# Editing a nanobody against a DUF2087 domain-containing protein

A histidine flanked by two phenylalanines is the landmark of this site on a DUF2087 domain-containing protein from Oscillospiraceae. It sits in a loop just past the end of a helix, and the binder facing it is a 125-residue nanobody.

Target sequence: MTAPELSAQEKERILRGAVSSLSPLRLKVLPSKTAKKLVVLEAVAELFYPGETYTQAEVNARLEEIYPDPVTLRRDLVDFHFLCRTSDGARYWRPEPMQK

Starting nanobody: QVQLVESGGGLVQAGGSLRLSCAASGRTDDILIMGWFRQAPGKEREFVAAIILYNGGTYYADSVKGRFTISRDNAKNTVYLQMNSLKPEDTAVYYCAAIEKPSSEIENESVYDYWGQGTQVTVSS

Folding the sequences together gives this model.
Amino acid sequence: MTAPELSAQEKERILRGAVSSLSPLRLKVLPSKTAKKLVVLEAVAELFYPGETYTQAEVNARLEEIYPDPVTLRRDLVDFHFLCRTSDGARYWRPEPMQK
Amino acid sequence: QVQLVESGGGLVQAGGSLRLSCAASGRTDDILIMGWFRQAPGKEREFVAAIILYNGGTYYADSVKGRFTISRDNAKNTVYLQMNSLKPEDTAVYYCAAIEKPSSEIENESVYDYWGQGTQVTVSS
């Protein structure tokens, strides 16, 4: 299994290597390797509020502040299940934690 | 290569419970999502449940919500399907499946890279 098995220290090291700034969050690279990518996507997803929905344009606008290619970042967030969307792509939201 | 082996199927009376297990072996480090499908006689295979292995998120078909629970034990490379309040309509061969390449279409069987042999669940009235 992948990113959830990494220590907090390992996750921090990966983040520091991928960002130009942590606060505000700015990415200099979107990692291609799955373990590193999951760490970055988890951090990016935390900038969306649970219980809110967004249009695609609103998602892209937030991601543009983080990374120059918001479409690629948005696609990865959806494909790796850090964001959900309606089948027609009209609304996006952060998945709620399931039981436990 | 990844191998998936289901277990825990059997005969149970309506209202009863069963727990299915799916053990993954081989090159499991790249598996991102595991799920369950089922196929009743004369019907197409349908989605039942899936779990996102790296964050614990779960998805369920409407027909099983509130009755079935999918869970994981990542240390054992095993996923479970707890089936409660079973109905005769739940009678099917249950297949474990796994996704290596990320996809948002987890209810679509075509995105799953690996499949188990299936285990029979029979719910008598």

All structures and binding changes here are computed, and none is confirmed by measurement. Numbering runs sequentially along each chain, with no antibody scheme. Each candidate is built on and compared with the template, meaning the best design so far.

At the start, the binder's CDR2 places Ile52 and Tyr59 against target His81, and Tyr54 against target Leu38, Phe80 and Phe82. CDR3 runs along target Val78 to His81.

## p.Asp29Ser

My guess from the prediction is that p.Asp29Ser leaves binding about unchanged. In CDR1, Asp29 only grazes target Met1 and Thr2. Serine adds an equally faint touch on target Ala3, while binder Leu32 loses its packing against target Phe80. The negative charge seems dispensable, and the template stays.

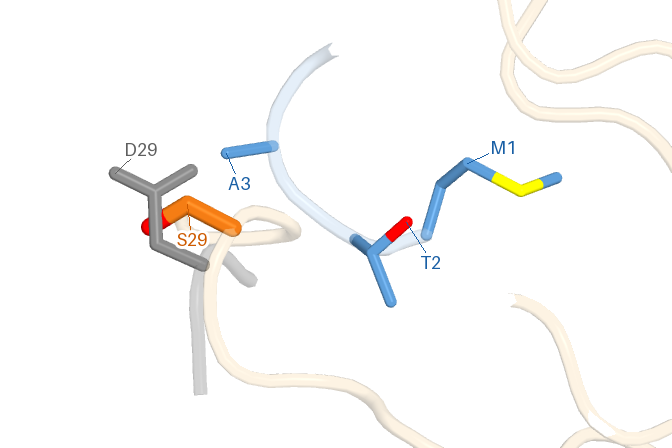
Close-up of p.Asp29Ser near target Met1, Thr2 and Ala3, with the old side chain gray, the new one orange and target residues blue. Dashes in these pictures mark polar contacts in a single prediction; some don't hold up in repeat predictions, and the text doesn't count them.

## p.Ser103Thr

Seemingly, the p.Ser103Thr variant's predicted affinity is about the same as the template's. This CDR3 position keeps its backbone hydrogen bond to target His81 and adds a backbone-to-backbone bond with target Asp79. Binder Asn55 also bonds to the His81 backbone, while Leu32 eases off target Phe80. The extra bonds bring no clear gain, so the edit is not kept.

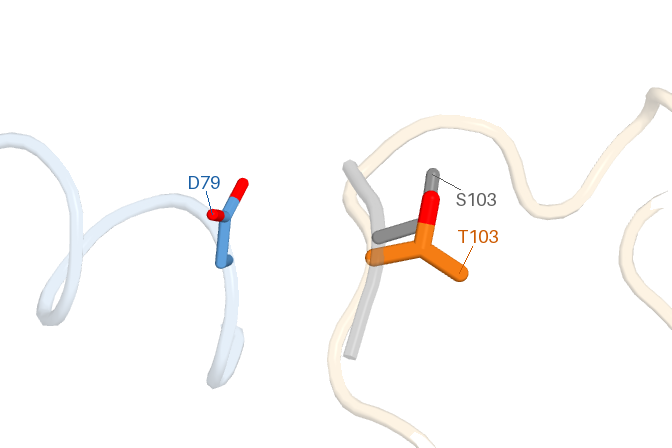
Position 103 with p.Ser103Thr, beside target Asp79.

## p.Ser104Leu

Here's my read on p.Ser104Leu: probably a loss in predicted affinity. Ser104 in CDR3 rests against target Val78, which might seem a natural partner for leucine. The variant cannot be placed reliably on the target, though, so crowding is only a possible explanation. Serine stays.

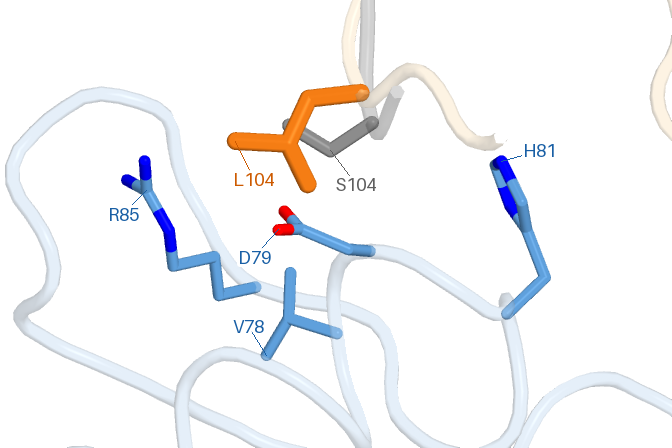
The p.Ser104Leu edit, with target Val78, Asp79, His81 and Arg85.

## p.Thr58Ile

The p.Thr58Ile variant looks, in the model, like neither a better nor a worse binder than the template. Thr58 in CDR2 packs against target Met98, whereas isoleucine merely brushes it. Again, binder Asn55 gains a bond to the target His81 backbone and Leu32 loses packing on target Phe80. The greasier side chain finds no closer fit and is dropped.

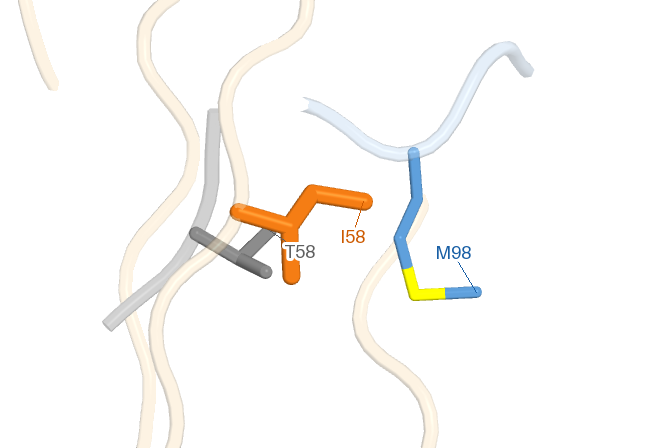
Position 58 with p.Thr58Ile, beside target Met98.

## p.Asp29Ser + p.Ile31Leu + p.Asn55Arg + p.Ser103Thr

Going by the prediction, my guess is that these edits together strengthen binding. In CDR2, Asn55 only skims target His81 and Phe82, but Arg55 hydrogen-bonds to the His81 backbone and packs on Phe82. That suits arginine, with its long hydrocarbon stem and hydrogen-bonding tip.

In CDR1, Ser29 stays loosely near the target's N-terminus, and Leu31 grazes target Met1 and Thr2 where isoleucine grazed only Met1. Thr103 again adds the backbone bond with target Asp79, and Leu32 loses its packing on target Phe80.

Arg55 is a tempting explanation, since the edits at 29 and 103 are neutral individually. However, no variant separates it from Leu31 or from a joint effect. All four edits enter the template.

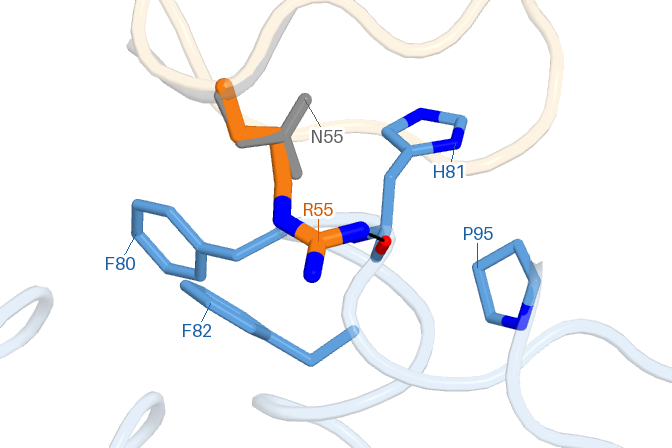
The p.Asn55Arg edit, with target Phe80, His81, Phe82 and Pro95.

## p.Ile106Val

The p.Ile106Val variant's computed affinity seemingly matches the template's. In this template, Ile106 of CDR3 makes only light contact with target His81, and valine does likewise. Binder Met34 loses its packing on target Met1 without evident cost. The extra carbon appears to matter little, and Ile106 remains.

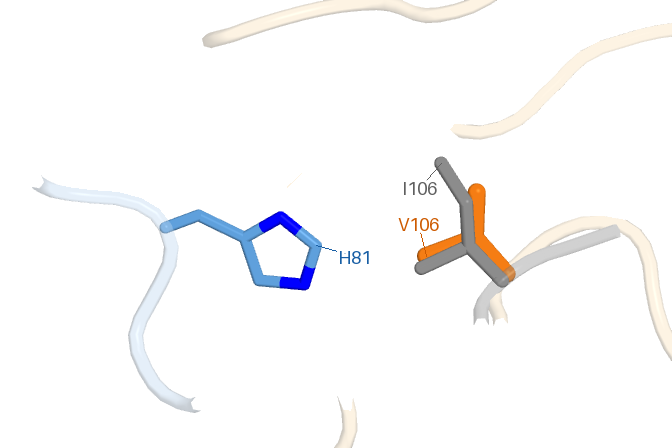
Position 106 with p.Ile106Val, beside target His81.

## p.Tyr59Trp

Here's my read on p.Tyr59Trp: probably a large loss in predicted affinity. Tyr59 in CDR2 both packs against target His81 and hydrogen-bonds to it. Tryptophan gives no trustworthy bound arrangement. I infer that its larger ring system, which lacks the hydroxyl, cannot reproduce that pairing. Tyr59 stays.

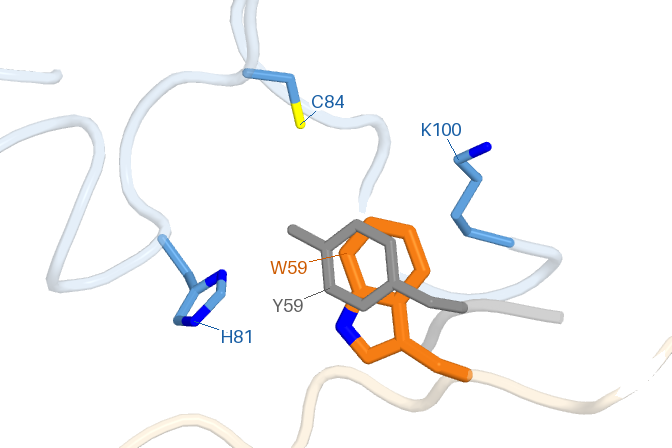
The p.Tyr59Trp edit, with target His81, Cys84 and Lys100.

## p.Asp30Ser

In the model, p.Asp30Ser looks neither better nor worse at binding than the template. Asp30 in CDR1 just brushes target Met1, and serine has no consistent target contact. Framework Asn74 shifts its packing from target Met1 to Thr2. There seems to be little interaction here to lose, and the template is unchanged.

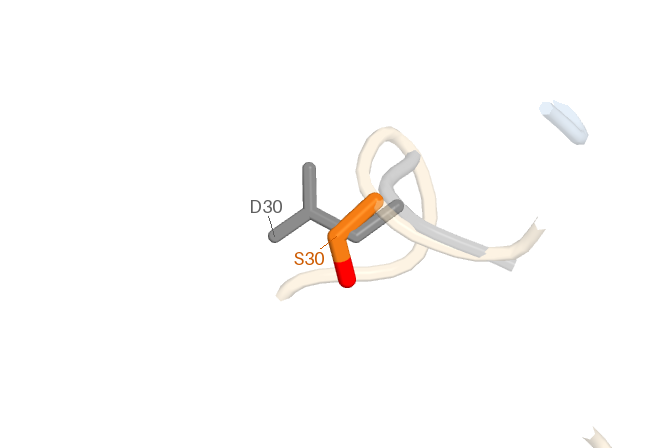
The p.Asp30Ser edit, with no target residue close enough to be drawn.

## p.Thr103Val

My guess is that p.Thr103Val leaves predicted binding essentially where it is. Valine has roughly threonine's shape without the hydroxyl, and it keeps both hydrogen bonds, to target Asp79 and His81. That makes sense, because the binder forms them through its main chain. Thr103 is retained.

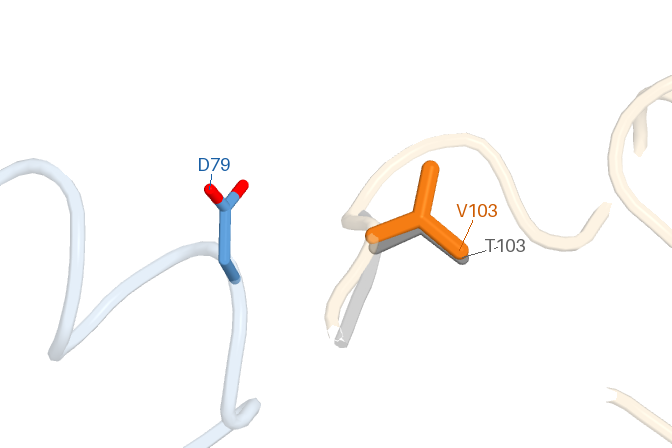
Position 103 with p.Thr103Val, beside target Asp79.

## p.Pro102Ala

Seemingly, the p.Pro102Ala variant has a higher predicted affinity than the template. Both proline and alanine at this CDR3 position pack against target Asp79 and Phe80, so the contacts don't explain the gain. Removing the proline ring may let the backbone settle more comfortably beside the hydrogen bonds at 103. Ala102 joins the template.

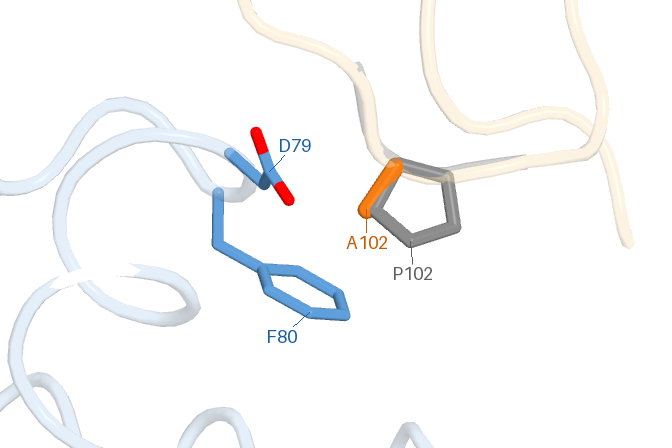
The p.Pro102Ala edit, with target Asp79 and Phe80.

## p.Ser104Met

My read on p.Ser104Met is a probable loss in computed affinity. Here Ser104 lightly touches target Val78, Asp79, His81 and Arg85. Methionine packs on Val78 and Arg85, and binder Leu53 gains packing on target Thr2, so the result comes despite closer contact. Taken with the leucine variant, this suggests that the partly charged patch prefers something small and polar. Serine stays.

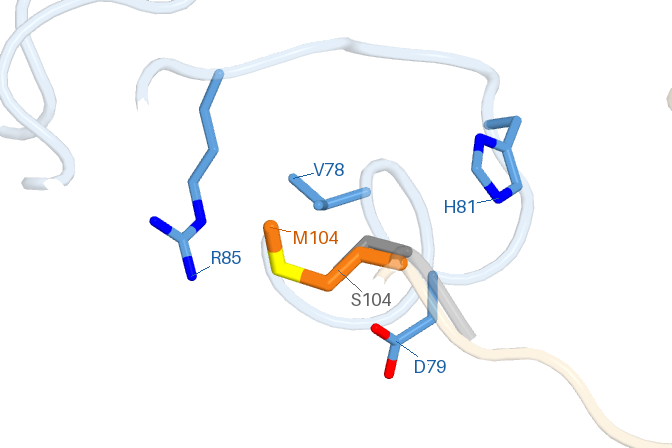
The p.Ser104Met edit, with target Val78, Asp79, His81 and Arg85.

## p.Leu32Ile

The p.Leu32Ile variant is modelled as a far worse binder than the template. Leu32 in CDR1 grazes target Thr34 and Phe80, while isoleucine holds no lasting contact. Such faint contacts hardly account for so large a drop, especially as earlier candidates loosen Leu32 harmlessly. Perhaps branching next to the backbone disturbs the shape of CDR1. Leucine stays.

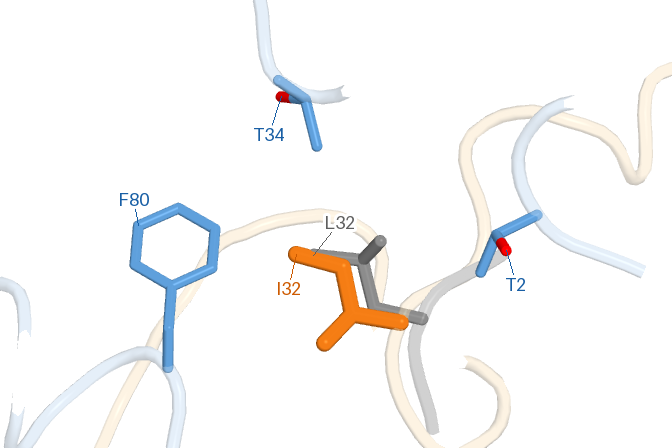
The p.Leu32Ile edit, with target Thr2, Thr34 and Phe80.

## p.Asp30Ser with Ala102 present

My guess from the model is that p.Asp30Ser leaves binding about unchanged on this template too. Aspartate and serine both skim target Met1, and framework Asn77 gains a hydrogen bond to the Met1 backbone. Small rearrangements around the target's N-terminus again seem to count for little. Asp30 remains.

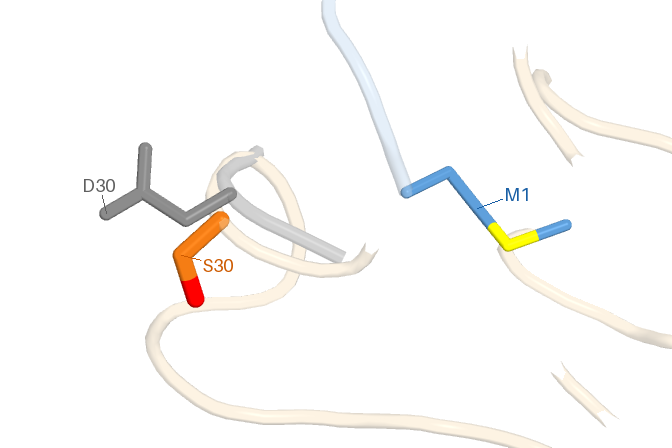
Position 30 with p.Asp30Ser, beside target Met1.

## p.Gly57Leu

The p.Gly57Leu variant's predicted affinity is seemingly higher than the template's. Gly57 in CDR2 has no side chain and no persistent target contact. Leucine reaches target His81, Pro95, Glu96 and Pro97, and the binder's framework Val79 gains packing on target Met1. The likely benefit is that leucine fills vacant space between the histidine and the proline-containing loop, whose rings offer nonpolar surface. Leu57 enters the template.

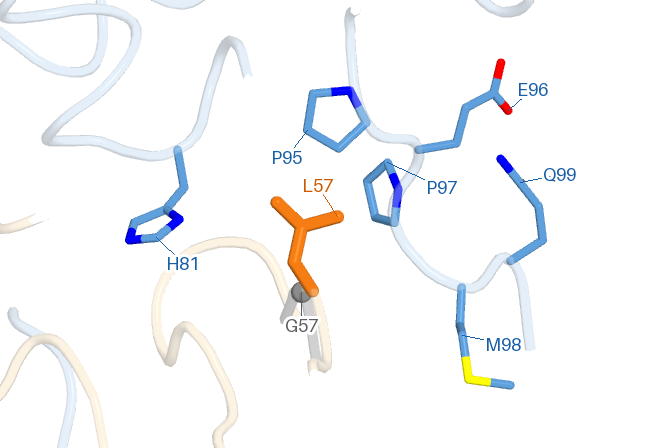
The p.Gly57Leu edit, with target His81, Pro95, Glu96, Pro97, Met98 and Gln99.

## p.Thr103Asn

Here's my read on p.Thr103Asn: probably a loss in modelled affinity. The main-chain bonds to target Asp79 and His81 both survive, and the only contact lost is binder Val79 on target Met1. That leaves the cause unclear. Since serine, threonine and valine are all tolerated, asparagine's longer polar side chain may fit poorly or favor a different loop shape. Thr103 stays.

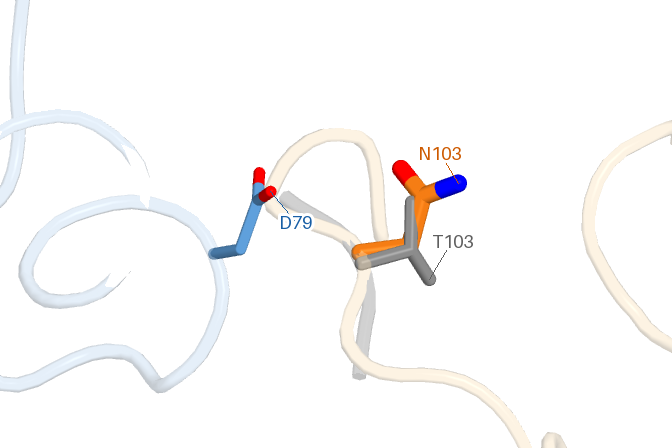
Position 103 with p.Thr103Asn, beside target Asp79.

## p.Ser104Leu with Leu57 present

In the prediction, p.Ser104Leu looks like a far worse binder than this template. Leucine packs against target Val78, as serine does here, while binder Val79 loses its packing on target Met1. These contacts don't explain the size of the drop. Still, every bulky hydrophobic replacement tried at 104 fares worse, which points to limited room or strain in CDR3. Ser104 stays.

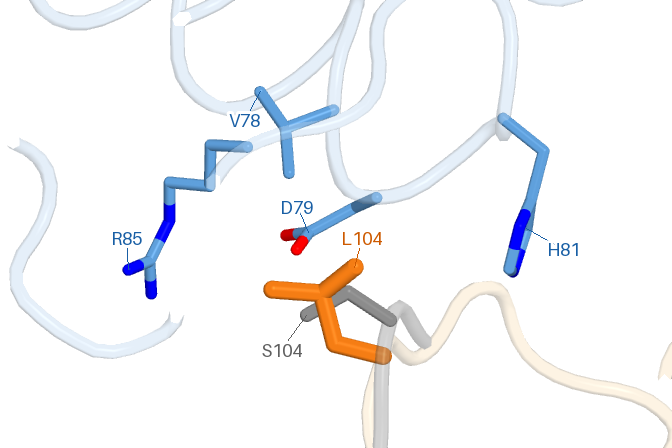
The p.Ser104Leu edit, with target Val78, Asp79, His81 and Arg85.

## The resulting design

The best design overall carries p.Asp29Ser + p.Ile31Leu + p.Asn55Arg + p.Gly57Leu + p.Pro102Ala + p.Ser103Thr. It is predicted to bind far better than the starting nanobody, and its interface is modelled with confidence.

Final nanobody: QVQLVESGGGLVQAGGSLRLSCAASGRTSDLLIMGWFRQAPGKEREFVAAIILYRGLTYYADSVKGRFTISRDNAKNTVYLQMNSLKPEDTAVYYCAAIEKATSEIENESVYDYWGQGTQVTVSS

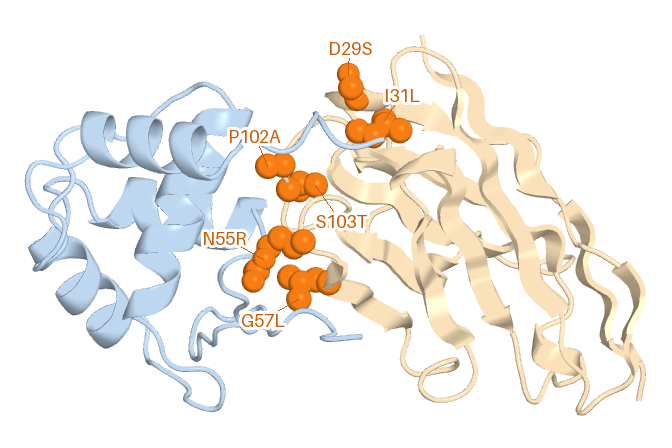
The whole final complex, with the target pale blue, the binder pale orange and side chains that differ from the start shown as orange spheres.

## What this target wants from a binder

The predictions favor surrounding target His81. Binder Ile52, Leu57 and Ile106 pack against it, Tyr59 both packs and hydrogen-bonds, Arg55 bonds to its backbone, and the main chain of Thr103 adds another bond. Beside it, binder Tyr54 covers target Leu38, Phe80 and Phe82 and bonds to the Phe80 backbone, although no edit tests that tyrosine.

In CDR2, the favored residues are tyrosine at 59 and leucine at 57, where a nonpolar side chain can reach target Pro95 to Pro97. Arginine at 55 fits well, but its support comes only from a combined edit.

In CDR3, the predictions favor compact side chains along target Val78 to His81: alanine at 102, serine, threonine or valine at 103, and serine at 104. In CDR1 they favor keeping leucine at 32. Several CDR1, CDR2 and framework residues also gather around the target's N-terminus, but those contacts shift between candidates, so I would rely on them less.

The replacements predicted to hurt are tryptophan at 59, isoleucine at 32, asparagine at 103, and leucine or methionine at 104. Added bulk is favored at 57, where the target appears to leave a space, while at 104 even closer packing comes with weaker predicted binding.